Client: A lone tryptophan sits in one of the strands at this site. What surrounds it?

Consultant: Valines, a threonine and a glycine, with nearby loops carrying methionine, arginine and prolines. The target is the autoproteolytic subunit of translesion error-prone DNA polymerase V from Alphaproteobacteria, possibly just one domain of it. All structures and binding effects here are predictions, not measurements.

Client: The binder is a nanobody, and both chains are numbered sequentially.

Target: MLDSISYIGPIHSGLALSLPLAPSKVHCGFPSAAEDWLEDKLDLNQKLIKSPSSTFLFRVEGESMTGVGINDGDLLIVDRSIMPKHGKVVVAMVGGDMTVKRLNLKSNPPQLDPANPHFKSITEEFTVWGVVTSSITEL

Starting nanobody: QVQLVESGGGLVQPGRSLRLSCAASGYLARYLEQAWYRQAPGKQRELVASILGPGRKKYADSVKGRFTISRDNGKNTVYLQMNSLKPEDTAVYYCNVYFFDYWGQGTQVTVSS

Backbone model:
Amino acid sequence: MLDSISYIGPIHSGLALSLPLAPSKVHCGFPSAAEDWLEDKLDLNQKLIKSPSSTFLFRVEGESMTGVGINDGDLLIVDRSIMPKHGKVVVAMVGGDMTVKRLNLKSNPPQLDPANPHFKSITEEFTVWGVVTSSITEL
Amino acid sequence: QVQLVESGGGLVQPGRSLRLSCAASGYLARYLEQAWYRQAPGKQRELVASILGPGRKKYADSVKGRFTISRDNGKNTVYLQMNSLKPEDTAVYYCNVYFFDYWGQGTQVTVSS
């Protein structure tokens, strides 16, 4: 099975956009008056992007990580300022190609593990490029 | 944590060579992108060379053909071979691992008659 990712580019800066966050705790059906919505606001960029200058986007092509909710066609938010540690989902270079896998530092030698039983672990030499912090699926 | 120790700097005449070394502690370093930067007095720190996996090397235009980055995986050490040195190469050279703030202390290279 072919499995890859495509680099899109760095995060683009824009104006802050705070959007209403529905109060899920109250279970009152529809959100209350607009004033309540304005008090519970979320800017997705601020939520998802901790370090804009070190953060990049990739597009997923393949299914090796579906077990962790990363699907074909998804966007990946990748932060190069985060230290890759065992168990992190990472973008890595393998044989000149980039892929997304789980970093396994407990194996000897270290390897890259899929989150899909139809795929095999990568035991070739690799270099970690960055840590995946989020994936975005368009329905 | 990753600790980095640079060595190999010195005073050399134009046209000569130096080899800088960056010894990294910890087994993880060889699985990360490693780079050499330099900073001349009054200038911003600039990328000199980086190595990302086998055969994936990048060089600043000003050093292409003269400098070579290499890695000894068994020793967790990255080298910068600097040939045909010019006065413009005078700077403090820093080793870096990944893009987060793990830097060495720097090693001075001075190219002067």

Consultant: Each trial mutates the template, meaning the best design so far, and is ranked against it for predicted binding. Initially, CDR1 lies against the target's Met83, Pro84, Leu105 and Pro110, CDR2 against its Met93, Thr127 and Trp129, and CDR3 around its Arg80.

Client: What happens with Leu28 to Asn in CDR1 and Leu52 to Ile in CDR2?

Consultant: The pair ranks lower. In the template, Leu28 rests on the target's Met83 and Leu105, and Leu52 on its Met93, Thr127 and Trp129. The variant has no reliable placement. Polar asparagine may suit that greasy patch poorly, but the two effects cannot be separated.

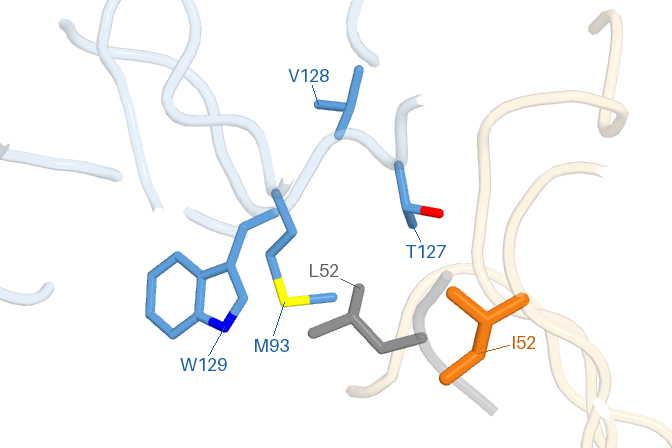
Leu52 to Ile beside Met93, Thr127 and Trp129, with the old side chain gray, the new one orange and target residues blue. Dashes in these pictures mark polar contacts in a single prediction; a bond that most other predictions lack is treated as absent in the text.

Client: And Leu28 to Phe alone?

Consultant: It ranks about the same, so the template stays. The ring keeps leucine's contacts with the target's Met83 and Leu105 and adds Pro84. Extra hydrophobic bulk apparently fits without helping.

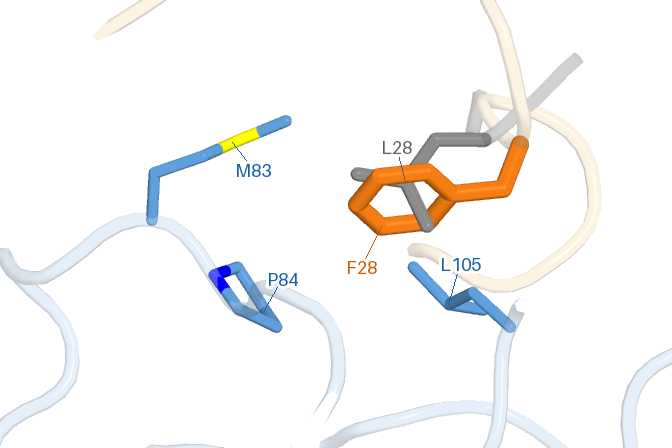
Leu28 to Phe with the target's Met83, Pro84 and Leu105.

Client: How about Leu28 to Pro with Tyr98 to Phe in CDR3?

Consultant: The ranking is essentially unchanged, and neither is kept. Pro28 has no lasting hold on the target, though neighboring Tyr27 gains packing and a hydrogen bond to the backbone of the target's Pro84. Residue 98, now without its hydroxyl, trades the target's Arg80, Trp129 and Gly130 for Pro84 and Val128. Gains and losses may cancel.

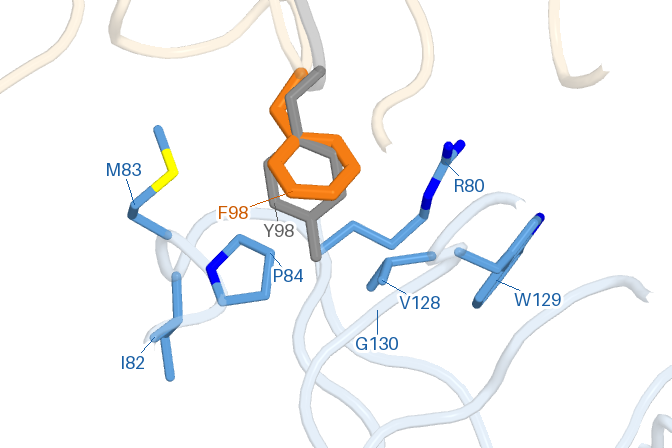
Tyr98 to Phe among the target's Arg80, Pro84, Val128, Trp129 and Gly130.

Client: What of Tyr31 to Val in CDR1 with Pro54 to Ser in CDR2?

Consultant: This ranks higher and becomes the template. Val31 keeps tyrosine's packing on the target's Pro110 and Phe126 and its backbone-to-backbone hydrogen bond with Val128, and adds packing on Leu105 and Val128. Residue 54 only grazes the target before and after. Elsewhere, the binder's Glu33 loses its salt bridge to the target's Arg80. Compact, strand-favoring valine plausibly suits this hydrophobic spot, though serine may contribute too.

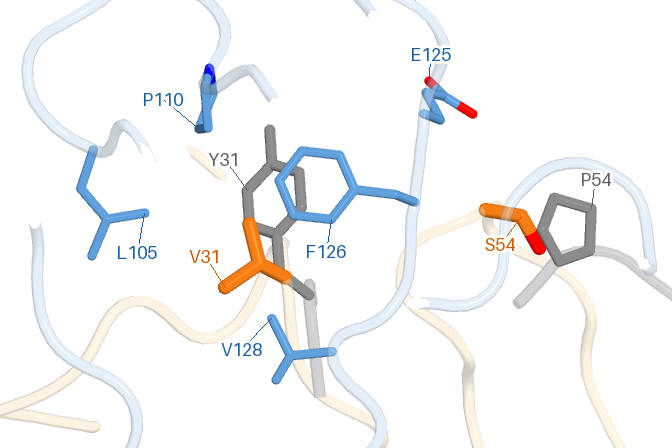
Tyr31 to Val and Pro54 to Ser with the target's Leu105, Pro110, Glu125, Phe126 and Val128.

Client: Does Gly53 to Ser in CDR2 change anything?

Consultant: It ranks lower. Serine keeps glycine's backbone hydrogen bond to the target's Thr127 and adds bonds to that threonine and the Phe126 backbone. Meanwhile CDR1 shifts, and Val31 leaves the target's Leu105. The added bonds don't explain the drop; perhaps a side chain here disturbs the close approach that glycine allows.

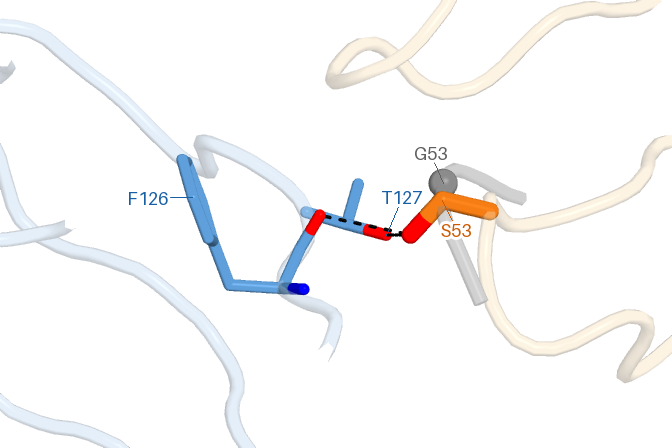
Gly53 to Ser beside the target's Phe126 and Thr127.

Client: Then Gly53 to Leu, with Phe100 to Gly in CDR3?

Consultant: That ranks far lower, and no dependable binding mode emerges. The template's Phe100 covers the target's loop from Arg80 to Pro84, which glycine has no side chain to do. Leucine also puts bulk where Gly53 meets the target's Thr127. Either could be responsible.

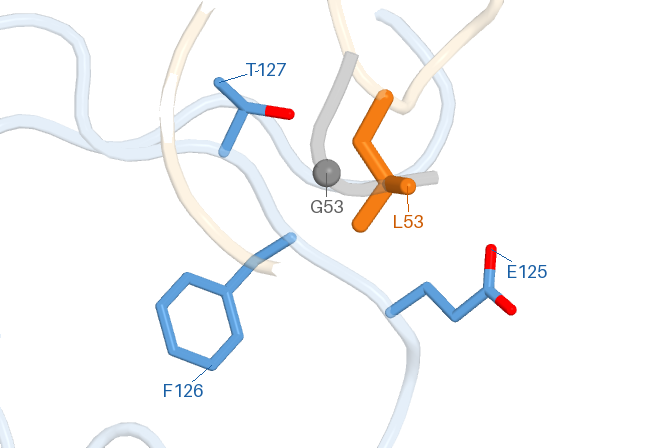
Gly53 to Leu near the target's Glu125, Phe126 and Thr127.

Client: And Gly53 to Glu with Tyr102 to Phe in CDR3?

Consultant: Again the result ranks far lower, with the complex too uncertain to read. Tyr102 lies on the target's Met83 in the template, a contact phenylalanine could in principle keep. I suspect the glutamate more, since it brings bulk and negative charge near the target's Glu125, but it isn't tested alone.

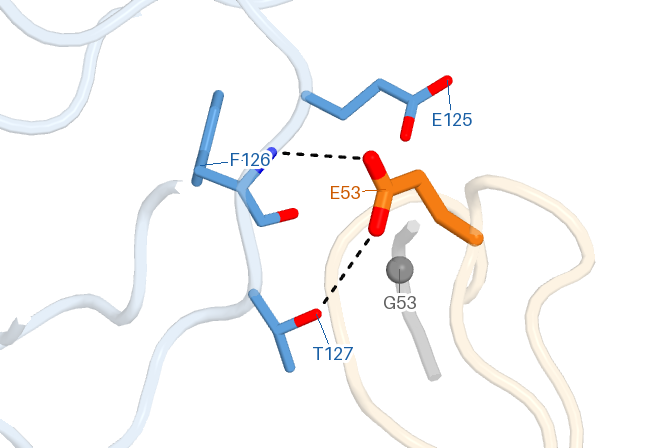
Gly53 to Glu near the target's Glu125, Phe126 and Thr127.

Client: What about Leu52 to Ile with Asp101 to Asn in CDR3?

Consultant: Together they rank higher, and both enter the template. Leu52 now only brushes the target's Thr127, whereas isoleucine, branching nearer the backbone, packs against it. Asp101 has no stable partner, while Asn101 hydrogen-bonds to the backbone of the target's Arg80; an amide can donate to a carbonyl, as a carboxylate cannot. The binder's Tyr98 also gains packing and a hydrogen bond to the backbone of the target's Ile82, and its Arg30 forms a salt bridge with the target's Glu125. The credit belongs to the pair.

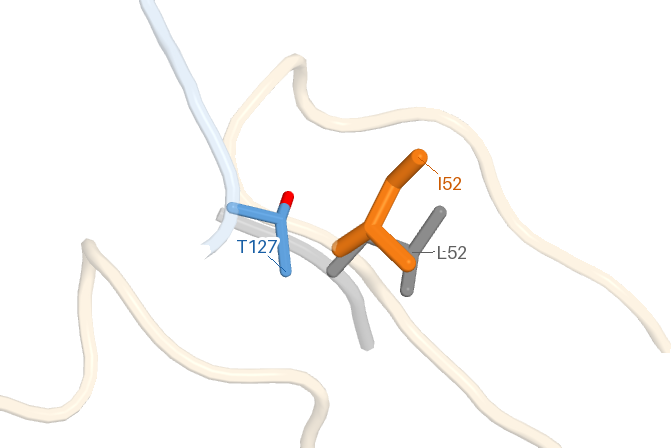
Leu52 to Ile beside the target's Thr127.

Client: How does that template take Gly53 to Ser with Tyr98 to Phe?

Consultant: The variant ranks far lower. Ser53 again adds hydrogen bonds to the target's Phe126 and Thr127. Phe98 loses tyrosine's bond to the Ile82 backbone and much of its packing, touching only the target's Arg80 and Trp129. The binder's Arg30 also loses its salt bridge. Serine alone is unfavorable on the previous template, and the missing hydroxyl may add to the cost.

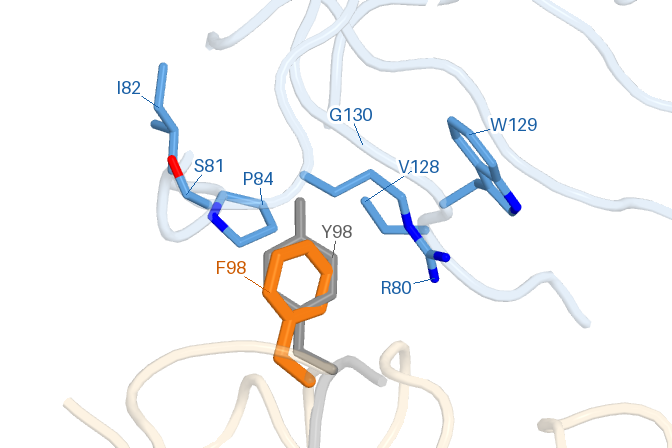
Tyr98 to Phe among the target's Arg80, Ile82, Pro84, Trp129 and Gly130.

Client: Where does Asn101 to Ser land?

Consultant: It ranks lower than the template. Serine hydrogen-bonds to the backbone of the target's Ser81 instead of Arg80, and the binder's Tyr98 stops packing on the target's Ile82. Asparagine's longer reach seems to hold CDR3 better against this loop.

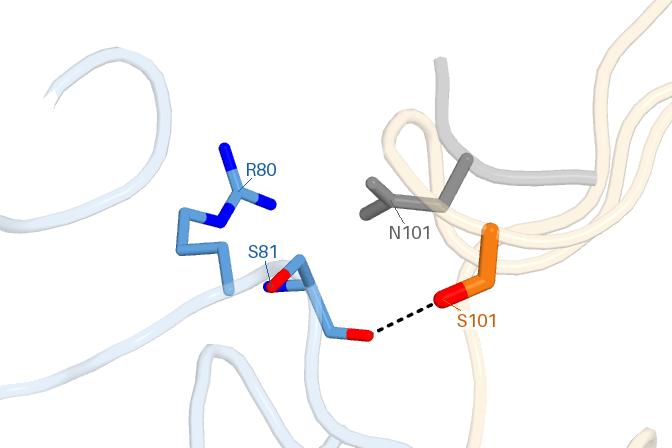
Asn101 to Ser with the target's Arg80 and Ser81.

Client: In CDR1, what comes of Tyr27 to Arg with Leu28 to Ile?

Consultant: They rank lower. Arginine gives up tyrosine's packing on the target's Met83 and hydrogen-bonds to the backbones of its Leu105 and Ser107. Residue 28 moves from the target's Pro110 onto Met83, Pro84 and Leu105. An aromatic ring may serve this patch better than a flexible, charged chain, though isoleucine could share the blame.

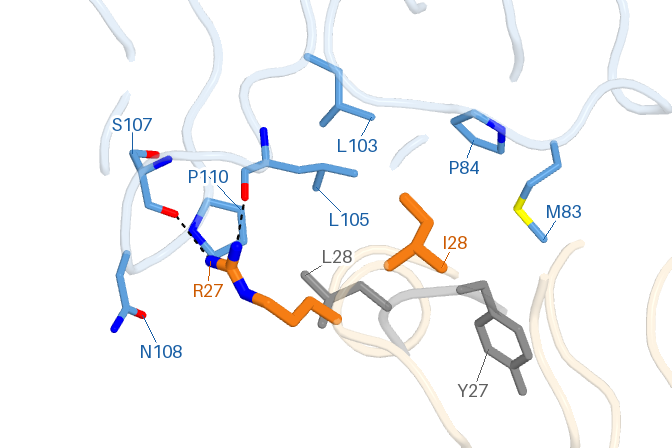
Tyr27 to Arg and Leu28 to Ile with the target's Met83, Pro84, Leu105, Ser107 and Pro110.

Client: And Tyr27 to Val with Tyr98 to Phe?

Consultant: This combination ranks far lower. Residue 27 leaves the target's Met83 for Leu105 and Pro110. Phe98 keeps only the target's Arg80, losing the Ile82 hydrogen bond and its other packing. Both tyrosines contact the same target loop, so replacing them together probably loosens it from two sides.

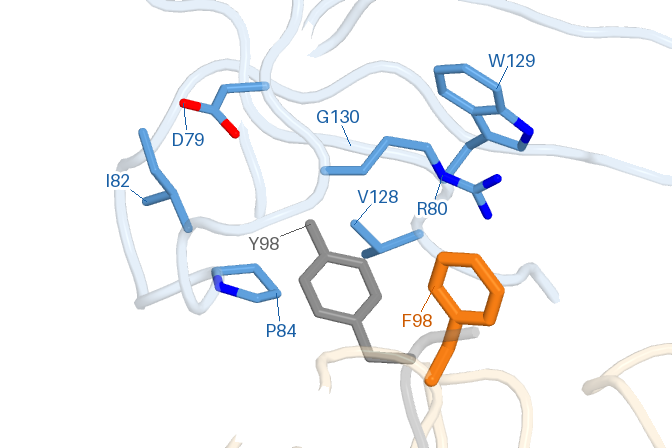
Tyr98 to Phe among the target's Arg80, Ile82, Pro84 and Gly130.

Client: What about Glu33 to Asp in CDR1 with Tyr98 to Gly?

Consultant: It ranks far lower, and the nanobody cannot be placed with confidence. The template's Glu33 merely skims the target's Thr127, while Tyr98 packs on its Arg80, Ile82, Met83, Pro84 and Gly130. Removing that ring is the likelier cause, although this remains an inference.

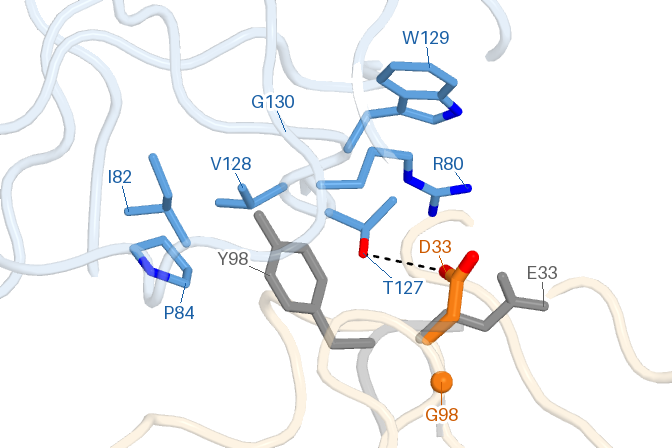
Tyr98 to Gly and Glu33 to Asp with the target's Arg80, Ile82, Pro84, Thr127 and Gly130.

Client: How does Leu28 to Pro fare by itself?

Consultant: It ranks higher and joins the template. Residue 28 exchanges the target's Pro110 for Leu105. Next door, Tyr27 gains packing on the target's Pro84 and Leu105 and a hydrogen bond to the Pro84 backbone. Proline restricts the backbone and may set the loop so that tyrosine fits better. The same Tyr27 bond appears in the earlier proline trial, where Phe98 or the different template may mask a benefit.

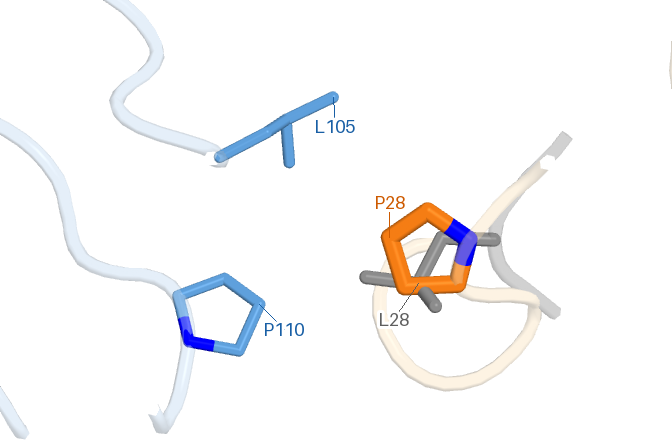
Leu28 to Pro with the target's Leu105 and Pro110.

Client: And Leu32 to Asp in CDR1 with Gly53 to Glu?

Consultant: The pair ranks far lower, with no trustworthy arrangement of the two chains. Aspartate puts a charge where Leu32 rests on the target's nonpolar Pro84, and glutamate may crowd the spot where Gly53 bonds to its Thr127. Both look unfavorable, but their shares are unknown.

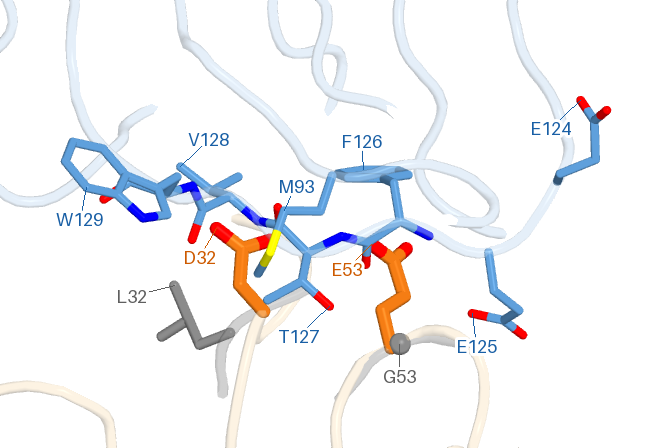
Leu32 to Asp and Gly53 to Glu, laid onto the earlier design's pose, with the target's Glu125, Phe126 and Thr127.

Client: What do Gly53 to Ser and Tyr98 to Phe do with Pro28 in place?

Consultant: They rank lower. Ser53 adds packing on the target's Glu125 and Phe126, along with its extra hydrogen bonds. Phe98 spreads onto the target's Met83 and Val128 through Gly130 but loses the Ile82 bond, and the binder's Asn101 switches from the target's Arg80 to Ser81. Broader contact apparently does not make up for the altered fit.

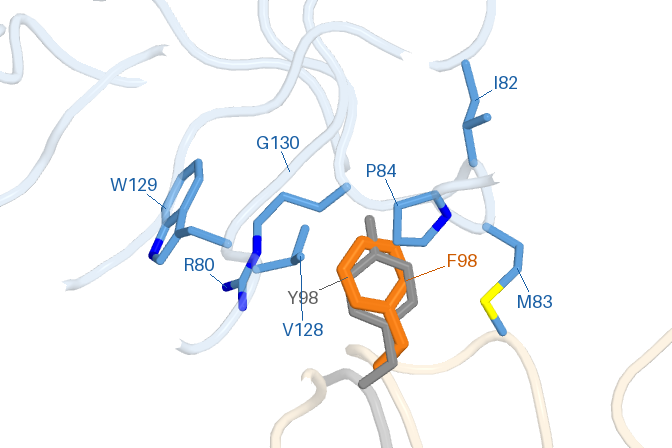
Tyr98 to Phe among the target's Arg80, Ile82, Met83, Val128, Trp129 and Gly130.

Client: Which design is best overall?

Consultant: The one carrying Leu28 to Pro, Tyr31 to Val, Leu52 to Ile, Pro54 to Ser and Asp101 to Asn. It ranks far higher than the start, and its interface is predicted with confidence.

Final nanobody: QVQLVESGGGLVQPGRSLRLSCAASGYPARVLEQAWYRQAPGKQRELVASIIGSGRKKYADSVKGRFTISRDNGKNTVYLQMNSLKPEDTAVYYCNVYFFNYWGQGTQVTVSS

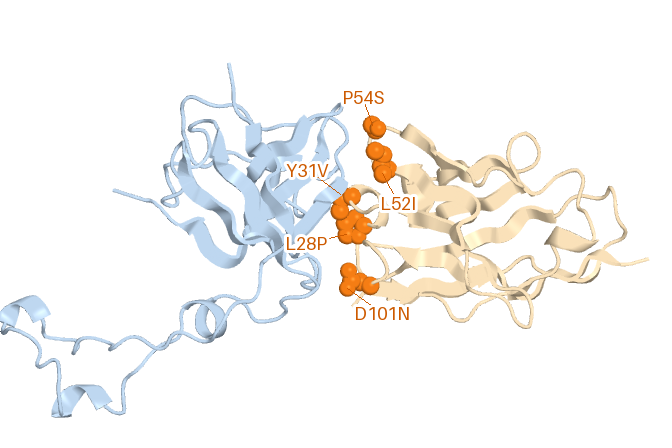
The whole final complex, with the target pale blue, the binder pale orange and side chains that differ from the start as orange spheres.

Client: So what does this target want from a binder?

Consultant: The predictions favor hydrophobic packing combined with hydrogen bonds to the target's backbone. Along its Arg80 to Pro84 loop, they favor tyrosines at binder positions 27 and 98, an amide at 101, and nonpolar or aromatic support from Leu32, Phe99 and Tyr102. Rigid Pro28 suits the target's Leu105.

Along the target's Glu125 to Val128 stretch, they favor compact, branched Val31 and Ile52, though each arrives with another mutation. Glycine is preferred at 53, and Arg30 supplies a positive charge opposite Glu125.

They argue against any tested side chain at 53 and against serine at 101. Paired mutations also caution against an acid at 32, losing the ring at 27, 98 or 100, or dropping the Tyr98 hydroxyl once it has a partner. Extra contacts are no goal in themselves, since several variants gain them and still rank lower.